Researcher: A cysteine sits among lysines and acidic residues on a helical stretch of our target, a bacterial DUF739 family protein.

The target sequence is: MCEKIIFDYSKLKGKIIEKFKTQGNFAAANQLSDRSMSLKLNNGIGLSQEEILKWCKLLDIEISDIPVYFFIQKVSKTKLSREDT

The starting antibody Fv is: VH: EVQLQESGPSLVKPSQTLSLTCSVTGDSITDNSWSWIRKFPGNKLEYMGYISYGGNTYYHPSLKSRISITRDTSKNQYYLQLNSVTTEDTATYYCARILRGYWGQGTSVTVSS VL: DIVLTQSPATLSVTPGDSVSLSCRASQSVSIGLHWYQQKSHESPRLLIKYIDTLQSGIPSRFSGSGSGTDFTLSINSVETEDFGMYFCQQGWNLPYTFGGGTKLEIK

Here is the predicted structure of the unmutated complex.
Amino acid sequence: MCEKIIFDYSKLKGKIIEKFKTQGNFAAANQLSDRSMSLKLNNGIGLSQEEILKWCKLLDIEISDIPVYFFIQKVSKTKLSREDT
Amino acid sequence: EVQLQESGPSLVKPSQTLSLTCSVTGDSITDNSWSWIRKFPGNKLEYMGYISYGGNTYYHPSLKSRISITRDTSKNQYYLQLNSVTTEDTATYYCARILRGYWGQGTSVTVSS
Amino acid sequence: DIVLTQSPATLSVTPGDSVSLSCRASQSVSIGLHWYQQKSHESPRLLIKYIDTLQSGIPSRFSGSGSGTDFTLSINSVETEDFGMYFCQQGWNLPYTFGGGTKLEIK
């Protein structure tokens, strides 16, 4: 079953705030609207390979850390809650 | 503002274990990759490995059977352990945050009988 | 392992000259090419990361360029403080590797 993968961007969002203070400032640095940036960070639209590399340059993310910032999958809340109860 | 400092023995006998400490101030080692690099006589630099977010490690394949990189986040230190050393392990050892350009001063280690 | 070949091994110049140092990779390293300076008895100093991003505190006479497998560090009007060793380093494929270096020395 090929379902859409949803990524957890919490660590990436933290790095954006650390370096640029707001998502809006980071959006401007990428010539993106606030809406486009929000869609990307909330899994509404994907990131291209070129965007990932550009963002690593802007955010001082090493290539070896790409999996940590860009490819952590969200864990199902419903499955975890049922097992814990 | 960020400083890294290597410490450990300057002389180690063959077949013994080389153990080095990197003490970091001004930044937390819990995030990003923190590396060990060595410079051999003759100015050859070798990337040895890293420890990164979540304690994940990478080791150079030629060292994989004898290297260990660990950390103590409460002391903000990370460590290099290199087992079964030979004279070919004689080098200056650096700890580094390479993407940010932070390097320790380096520590010279000689492996000799 | 990706081999980085630096040329020339030594550059002898007079202060005020402009120079270019070459780094060639055995296969593509994408954007993951960085440049360091190392003077005698000092640790490496990062000059340029990701081909062309000049680090804070590095004089603007330094610049980087290139793509794919061929990369260049340029120094416009060399100053006496610039003499020393220069290394390229690829941070694209593990294990990361360094070039053999170019020594920039006074003529």

Numbering runs sequentially along each chain. What kind of evidence do we have?

Modeller: Every structure and every effect on binding is computed, and none is measured. The starting Fv has no reliable placement on the target, so its residues have no dependable contacts.

Researcher: What happens with heavy-chain p.Ser33Asp/p.Tyr53Phe/p.Leu99Phe and light-chain p.Ile31Glu?

Modeller: This step adds two negative charges to the loops and scores below the start. Its placement is also uncertain, so no contact explains the result.

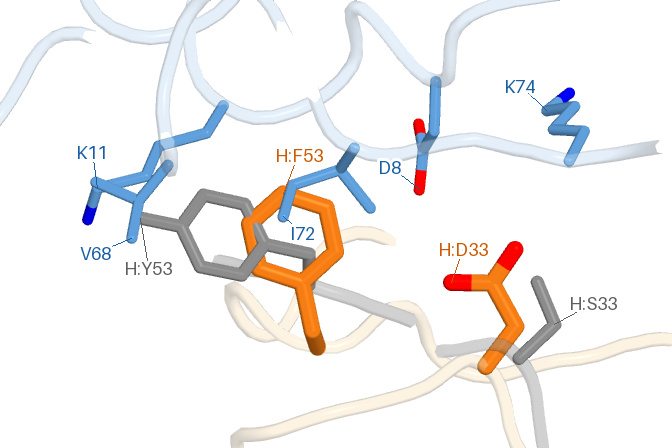
Heavy-chain p.Ser33Asp/p.Tyr53Phe, overlaid near target Lys11, Val68 and Lys74, with old side chains gray, new ones orange and target residues blue. Dashes in these pictures mark polar contacts in a single prediction; the text goes by what most predictions agree on, which may be fewer bonds.

Researcher: And heavy-chain p.Tyr53Phe with light-chain p.Ser30Asn/p.Tyr50His/p.Tyr96Arg?

Modeller: It is predicted to bind more weakly and remains unsettled. Two light-chain tyrosines go at once, but neither can be singled out.

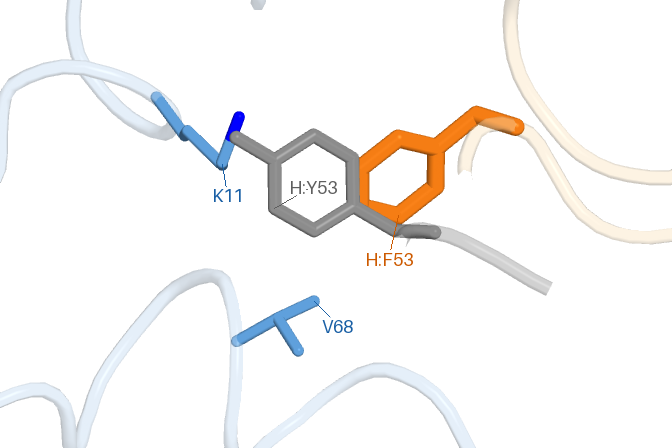
Heavy-chain p.Tyr53Phe with target Lys11 and Val68.

Researcher: What about both CDR1 loops, with heavy-chain p.Asn32Asp/p.Ser33Tyr and light-chain p.Ser30Phe/p.Ile31Met?

Modeller: Adding an acid and two aromatic rings gives a predicted loss, again without a trustworthy pose.

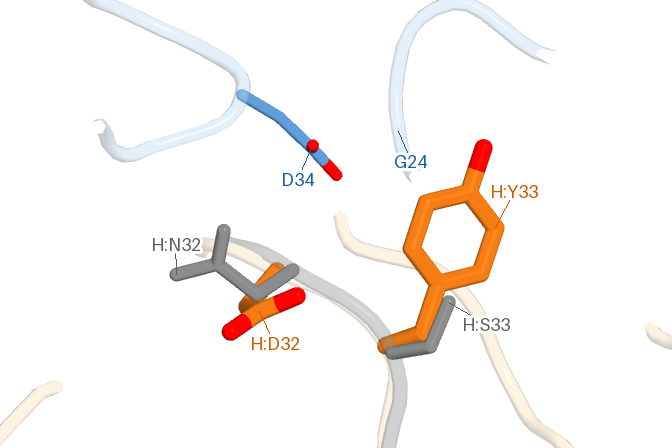
Heavy-chain p.Asn32Asp/p.Ser33Tyr, overlaid near target Gly24 and Asp34.

Researcher: Does heavy-chain p.Tyr53Lys help alone?

Modeller: It scores below the start. A flexible positive side chain replaces the CDR-H2 ring, and the Fv still finds no definite site.

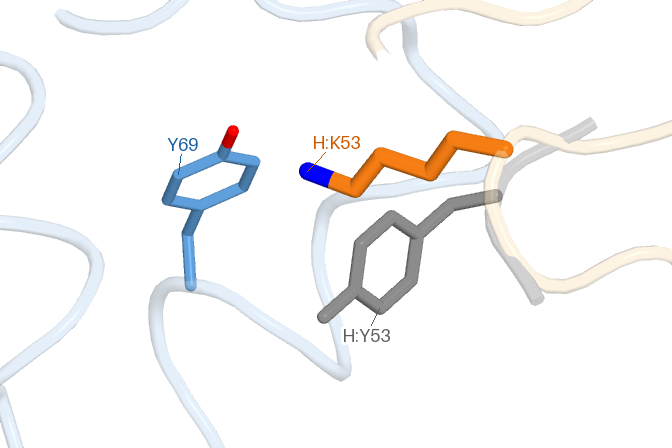
Heavy-chain p.Tyr53Lys, overlaid near target Tyr69.

Researcher: How does light-chain p.Gly91Glu fare in CDR-L3?

Modeller: It is a predicted loss. Replacing glycine adds bulk and charge and restricts the backbone, but with the pose unresolved, the cause is unknown.

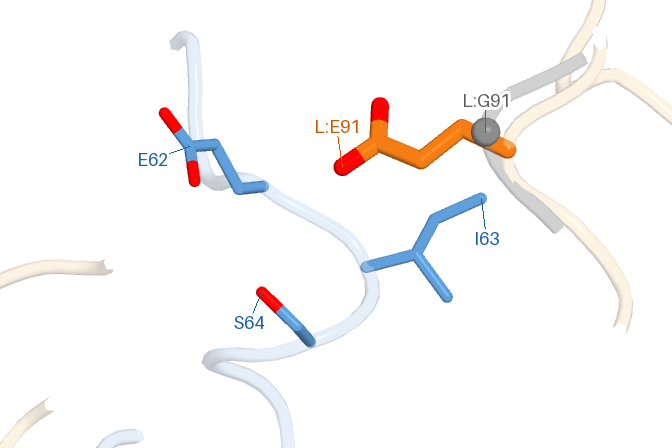
Light-chain p.Gly91Glu with target Glu62, Ile63 and Ser64.

Researcher: And both CDR3 loops, with heavy-chain p.Leu99Pro and light-chain p.Trp92Tyr?

Modeller: Weaker binding is predicted. Proline stiffens one loop and tyrosine shrinks a ring in the other, and no dependable interface appears.

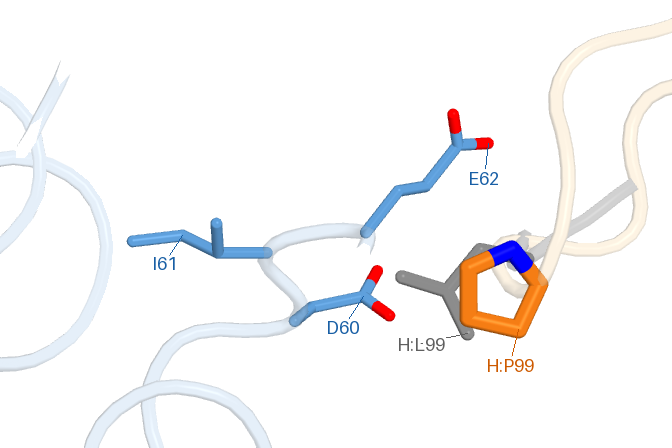
Heavy-chain p.Leu99Pro with target Asp60, Ile61 and Glu62.

Researcher: What of heavy-chain p.Tyr50Trp/p.Ser52Phe with light-chain p.Ser30Asp/p.Tyr50Arg?

Modeller: This mix of larger rings and new charges scores below the start, and its position stays ambiguous.

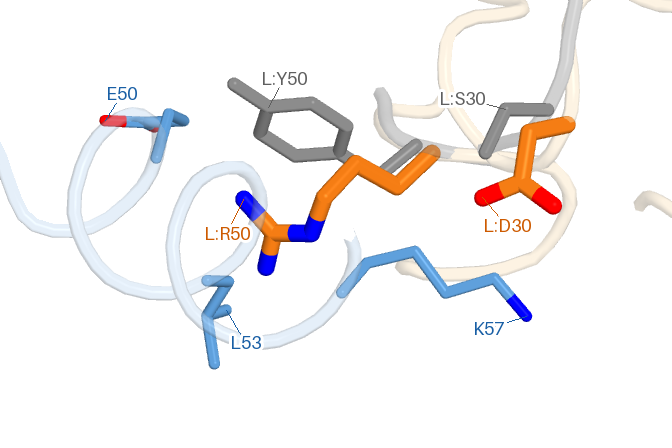
Light-chain p.Ser30Asp/p.Tyr50Arg, overlaid near target Glu50, Leu53 and Lys57.

Researcher: What does heavy-chain p.Arg97Asn do?

Modeller: Removing this positive charge at the base of CDR-H3 is a predicted loss, with no firm contacts to explain it. The starting Fv remains the parent sequence.

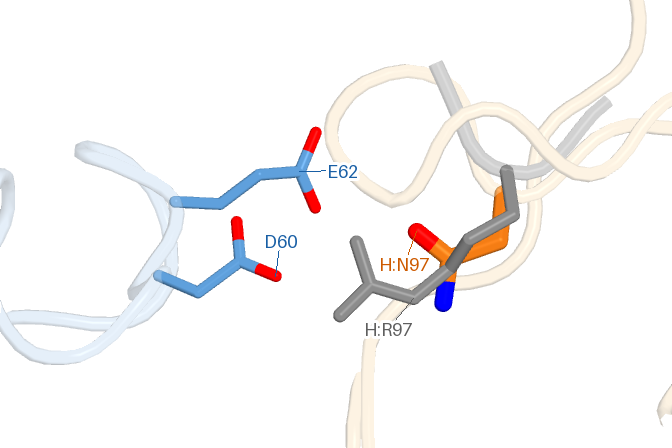
Heavy-chain p.Arg97Asn with target Asp60 and Glu62.

Researcher: And heavy-chain p.Asn32Asp/p.Tyr53Phe together?

Modeller: Neither old residue has an established partner. The pair is predicted to bind more tightly and becomes the parent sequence, now with a well-defined pose. Heavy-chain Asp32 forms a salt bridge with target Lys15 and a hydrogen bond with target Tyr69, although it lies near the like charge of target Asp65. Heavy-chain Phe53 rests against target Val68 and Lys11.

The acid plausibly supplies a charged anchor while the ring covers a nonpolar patch. Both swaps appear in earlier losing combinations, so their value seems to depend on context, and neither earns the credit alone.

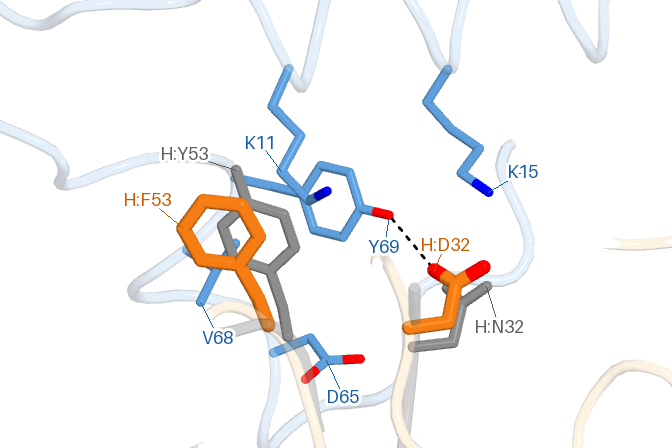
Heavy-chain p.Asn32Asp/p.Tyr53Phe with target Lys11, Lys15, Asp65, Val68 and Tyr69.

Researcher: What about heavy-chain p.Ile98Leu in CDR-H3?

Modeller: Ile98 only grazes target Glu62. The swap brings a predicted gain and is kept. Leucine makes similarly faint contact, but its heavy-chain neighbour Leu99 now packs against target Ile61. Moving the side-chain branch away from the backbone may let the loop settle closer.

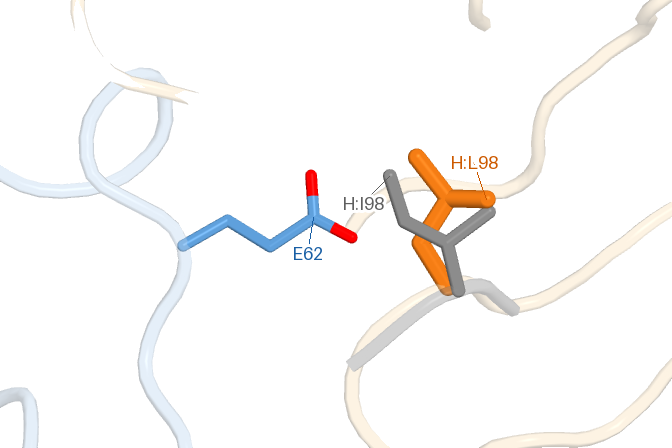
Heavy-chain p.Ile98Leu with target Glu62.

Researcher: How about heavy-chain p.Phe53Leu/p.Leu98Glu/p.Leu99Thr/p.Arg100Leu?

Modeller: Phe53 covers target Lys11 and Val68, Leu98 brushes target Glu62, and Leu99 lies along target Asp60, Ile61 and Glu62. Arg100 makes a salt bridge to target Glu18, close to target Lys15 and Lys19.

This step scores far below the parent sequence, and the defined pose disappears. Reduced nonpolar surface, a missing salt bridge and an acid beside target Glu62 could all contribute.

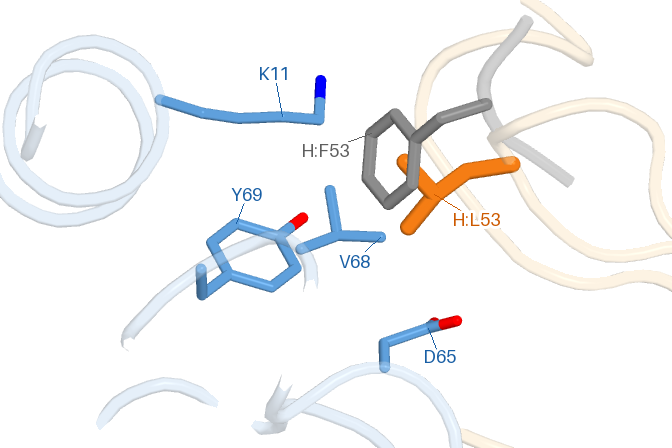
Heavy-chain p.Phe53Leu with target Lys11, Asp65, Val68 and Tyr69.

Researcher: And just heavy-chain p.Leu98Glu/p.Arg100Met?

Modeller: These replace the light touch on target Glu62 and the bridge to target Glu18. The result is a large predicted loss, with the placement uncertain again. So the pose can fail even with heavy-chain Phe53 and Leu99 intact. Charge repulsion at 98 or the lost ion pair at 100 are likely reasons, but this step cannot separate them.

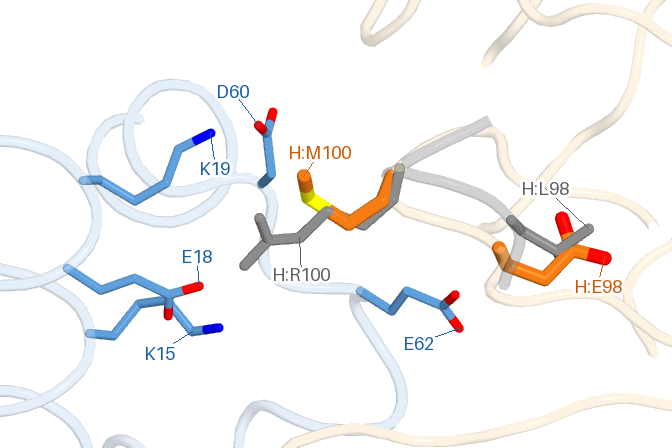
Heavy-chain p.Leu98Glu/p.Arg100Met, overlaid near target Lys15, Glu18, Lys19 and Glu62.

Researcher: What comes of heavy-chain p.Ile29Val with light-chain p.Gly32Ala?

Modeller: Neither CDR1 residue touches the target consistently. The variant scores above the parent sequence and replaces it. Heavy-chain Val29 stays out of contact, light-chain Ala32 just reaches target Ile63, and heavy-chain Asp32 now packs against target Tyr69. Subtle loop adjustments may improve the fit, though either swap could be responsible.

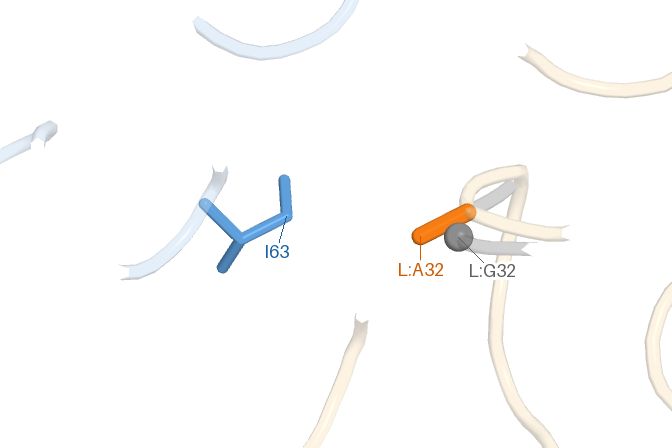
Light-chain p.Gly32Ala with target Ile63.

Researcher: And heavy-chain p.Tyr50Thr/p.Phe53Glu in CDR-H2?

Modeller: Tyr50 leans on target Ser64, and Phe53 on target Lys11 and Val68. The variant is predicted to bind far more weakly and loses its settled pose. Glutamate might seem a partner for lysine, but it is probably a poor cover for valine. The smaller residue at 50 may also matter.

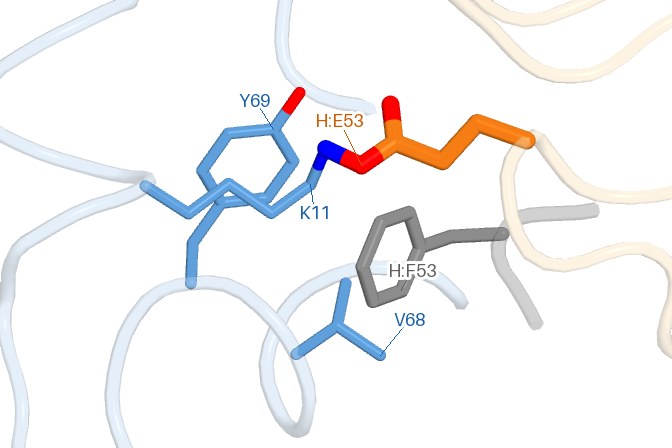
Heavy-chain p.Phe53Glu with target Lys11, Val68 and Tyr69.

Researcher: What about heavy-chain p.Trp34Arg/p.Tyr50Leu/p.Ser52Asn with light-chain p.Ile51Thr?

Modeller: Heavy-chain Tyr50 packs against target Ser64, and heavy-chain Ser52 hydrogen-bonds to target Asp65. The other two have no lasting target contact. This is a predicted gain, and all four swaps carry forward.

Heavy-chain Leu50 only skims target Ser64, heavy-chain Asn52 lightly meets target Asp65 and Val68, and the other two still make no steady contact. Light-chain Tyr96 gains a hydrogen bond to target Glu62, while heavy-chain Asp31 loses its salt bridge to target Lys11. These mixed changes do not clearly explain the gain, but they show that heavy-chain position 50 can do without a ring.

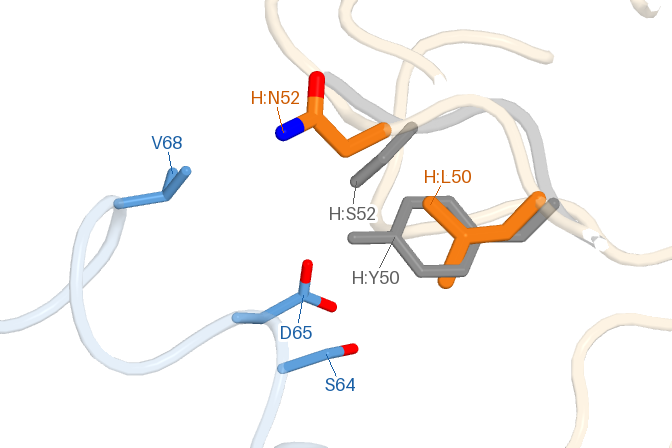
Heavy-chain p.Tyr50Leu/p.Ser52Asn with target Ser64, Asp65 and Val68.

Researcher: How does light-chain p.Tyr50Trp do?

Modeller: This CDR-L2 tyrosine packs against target Cys56, Lys57 and Ile63 and hydrogen-bonds to the backbone of target Ile61. The swap scores below the parent sequence and is dropped. Tryptophan keeps those packing partners but bonds to target Asp60 instead, and heavy-chain Leu99 loses its contact with target Ile61. Tyrosine's size and hydroxyl probably suit this spot better.

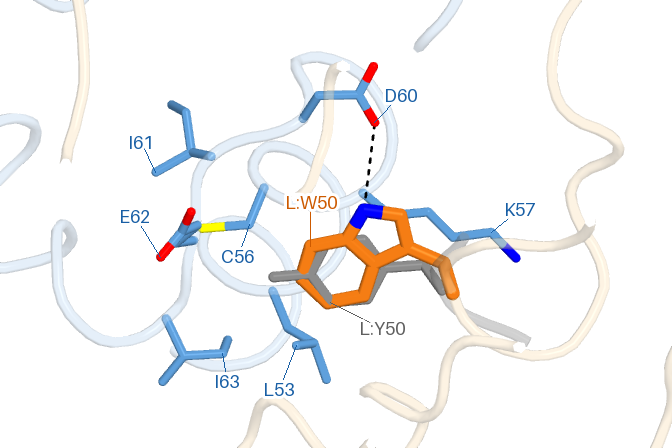
Light-chain p.Tyr50Trp with target Cys56, Lys57, Asp60, Ile61 and Ile63.

Researcher: Which design is best overall?

Modeller: The one carrying heavy-chain p.Ile29Val/p.Asn32Asp/p.Trp34Arg/p.Tyr50Leu/p.Ser52Asn/p.Tyr53Phe/p.Ile98Leu and light-chain p.Gly32Ala/p.Ile51Thr. It is predicted to bind far more tightly than the start, through a well-defined interface.

Its sequence is: VH: EVQLQESGPSLVKPSQTLSLTCSVTGDSVTDDSRSWIRKFPGNKLEYMGLINFGGNTYYHPSLKSRISITRDTSKNQYYLQLNSVTTEDTATYYCARLLRGYWGQGTSVTVSS VL: DIVLTQSPATLSVTPGDSVSLSCRASQSVSIALHWYQQKSHESPRLLIKYTDTLQSGIPSRFSGSGSGTDFTLSINSVETEDFGMYFCQQGWNLPYTFGGGTKLEIK

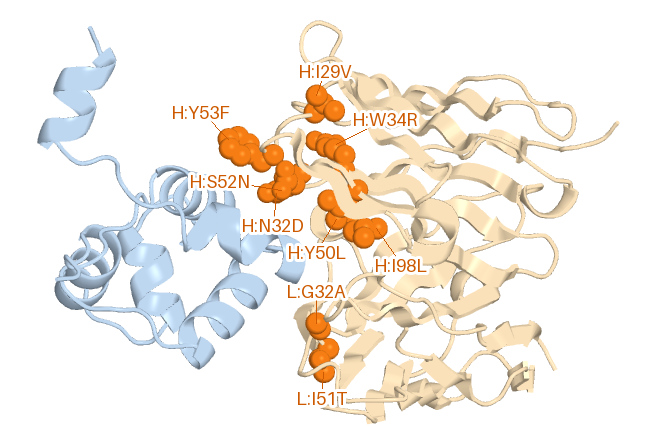
The whole final complex, with the target pale blue, the binder pale orange and side chains that differ from the start as orange spheres.

Researcher: What does this target want from a binder?

Modeller: The predictions favor nonpolar packing surrounded by matched charges. On the heavy chain, that means an acid at 32 for target Lys15 and Tyr69, serine at 33 hydrogen-bonding to target Asp65, and phenylalanine at 53 over target Lys11 and Val68. Leucines at 98 and 99 cover the target's Asp60 to Glu62 loop, and arginine at 100 meets target Glu18.

On the light chain, they favor tyrosine at 50 against target Cys56 and the Ile61 backbone. The modelled interface also uses light-chain Lys49 for target Asp60, light-chain Asp52 and Ile31 for target Lys57, and light-chain Trp92 for target Leu53 and Ile63. Light-chain Leu94 packs on target Ser64, and light-chain Tyr96 hydrogen-bonds to target Ser64 and Glu62. These supporting residues are not tested individually.

The predictions argue against tryptophan at light-chain 50. Judging from combined swaps, they also disfavor an acid at heavy-chain 53, and an acid at heavy-chain 98 coupled with the loss of Arg100.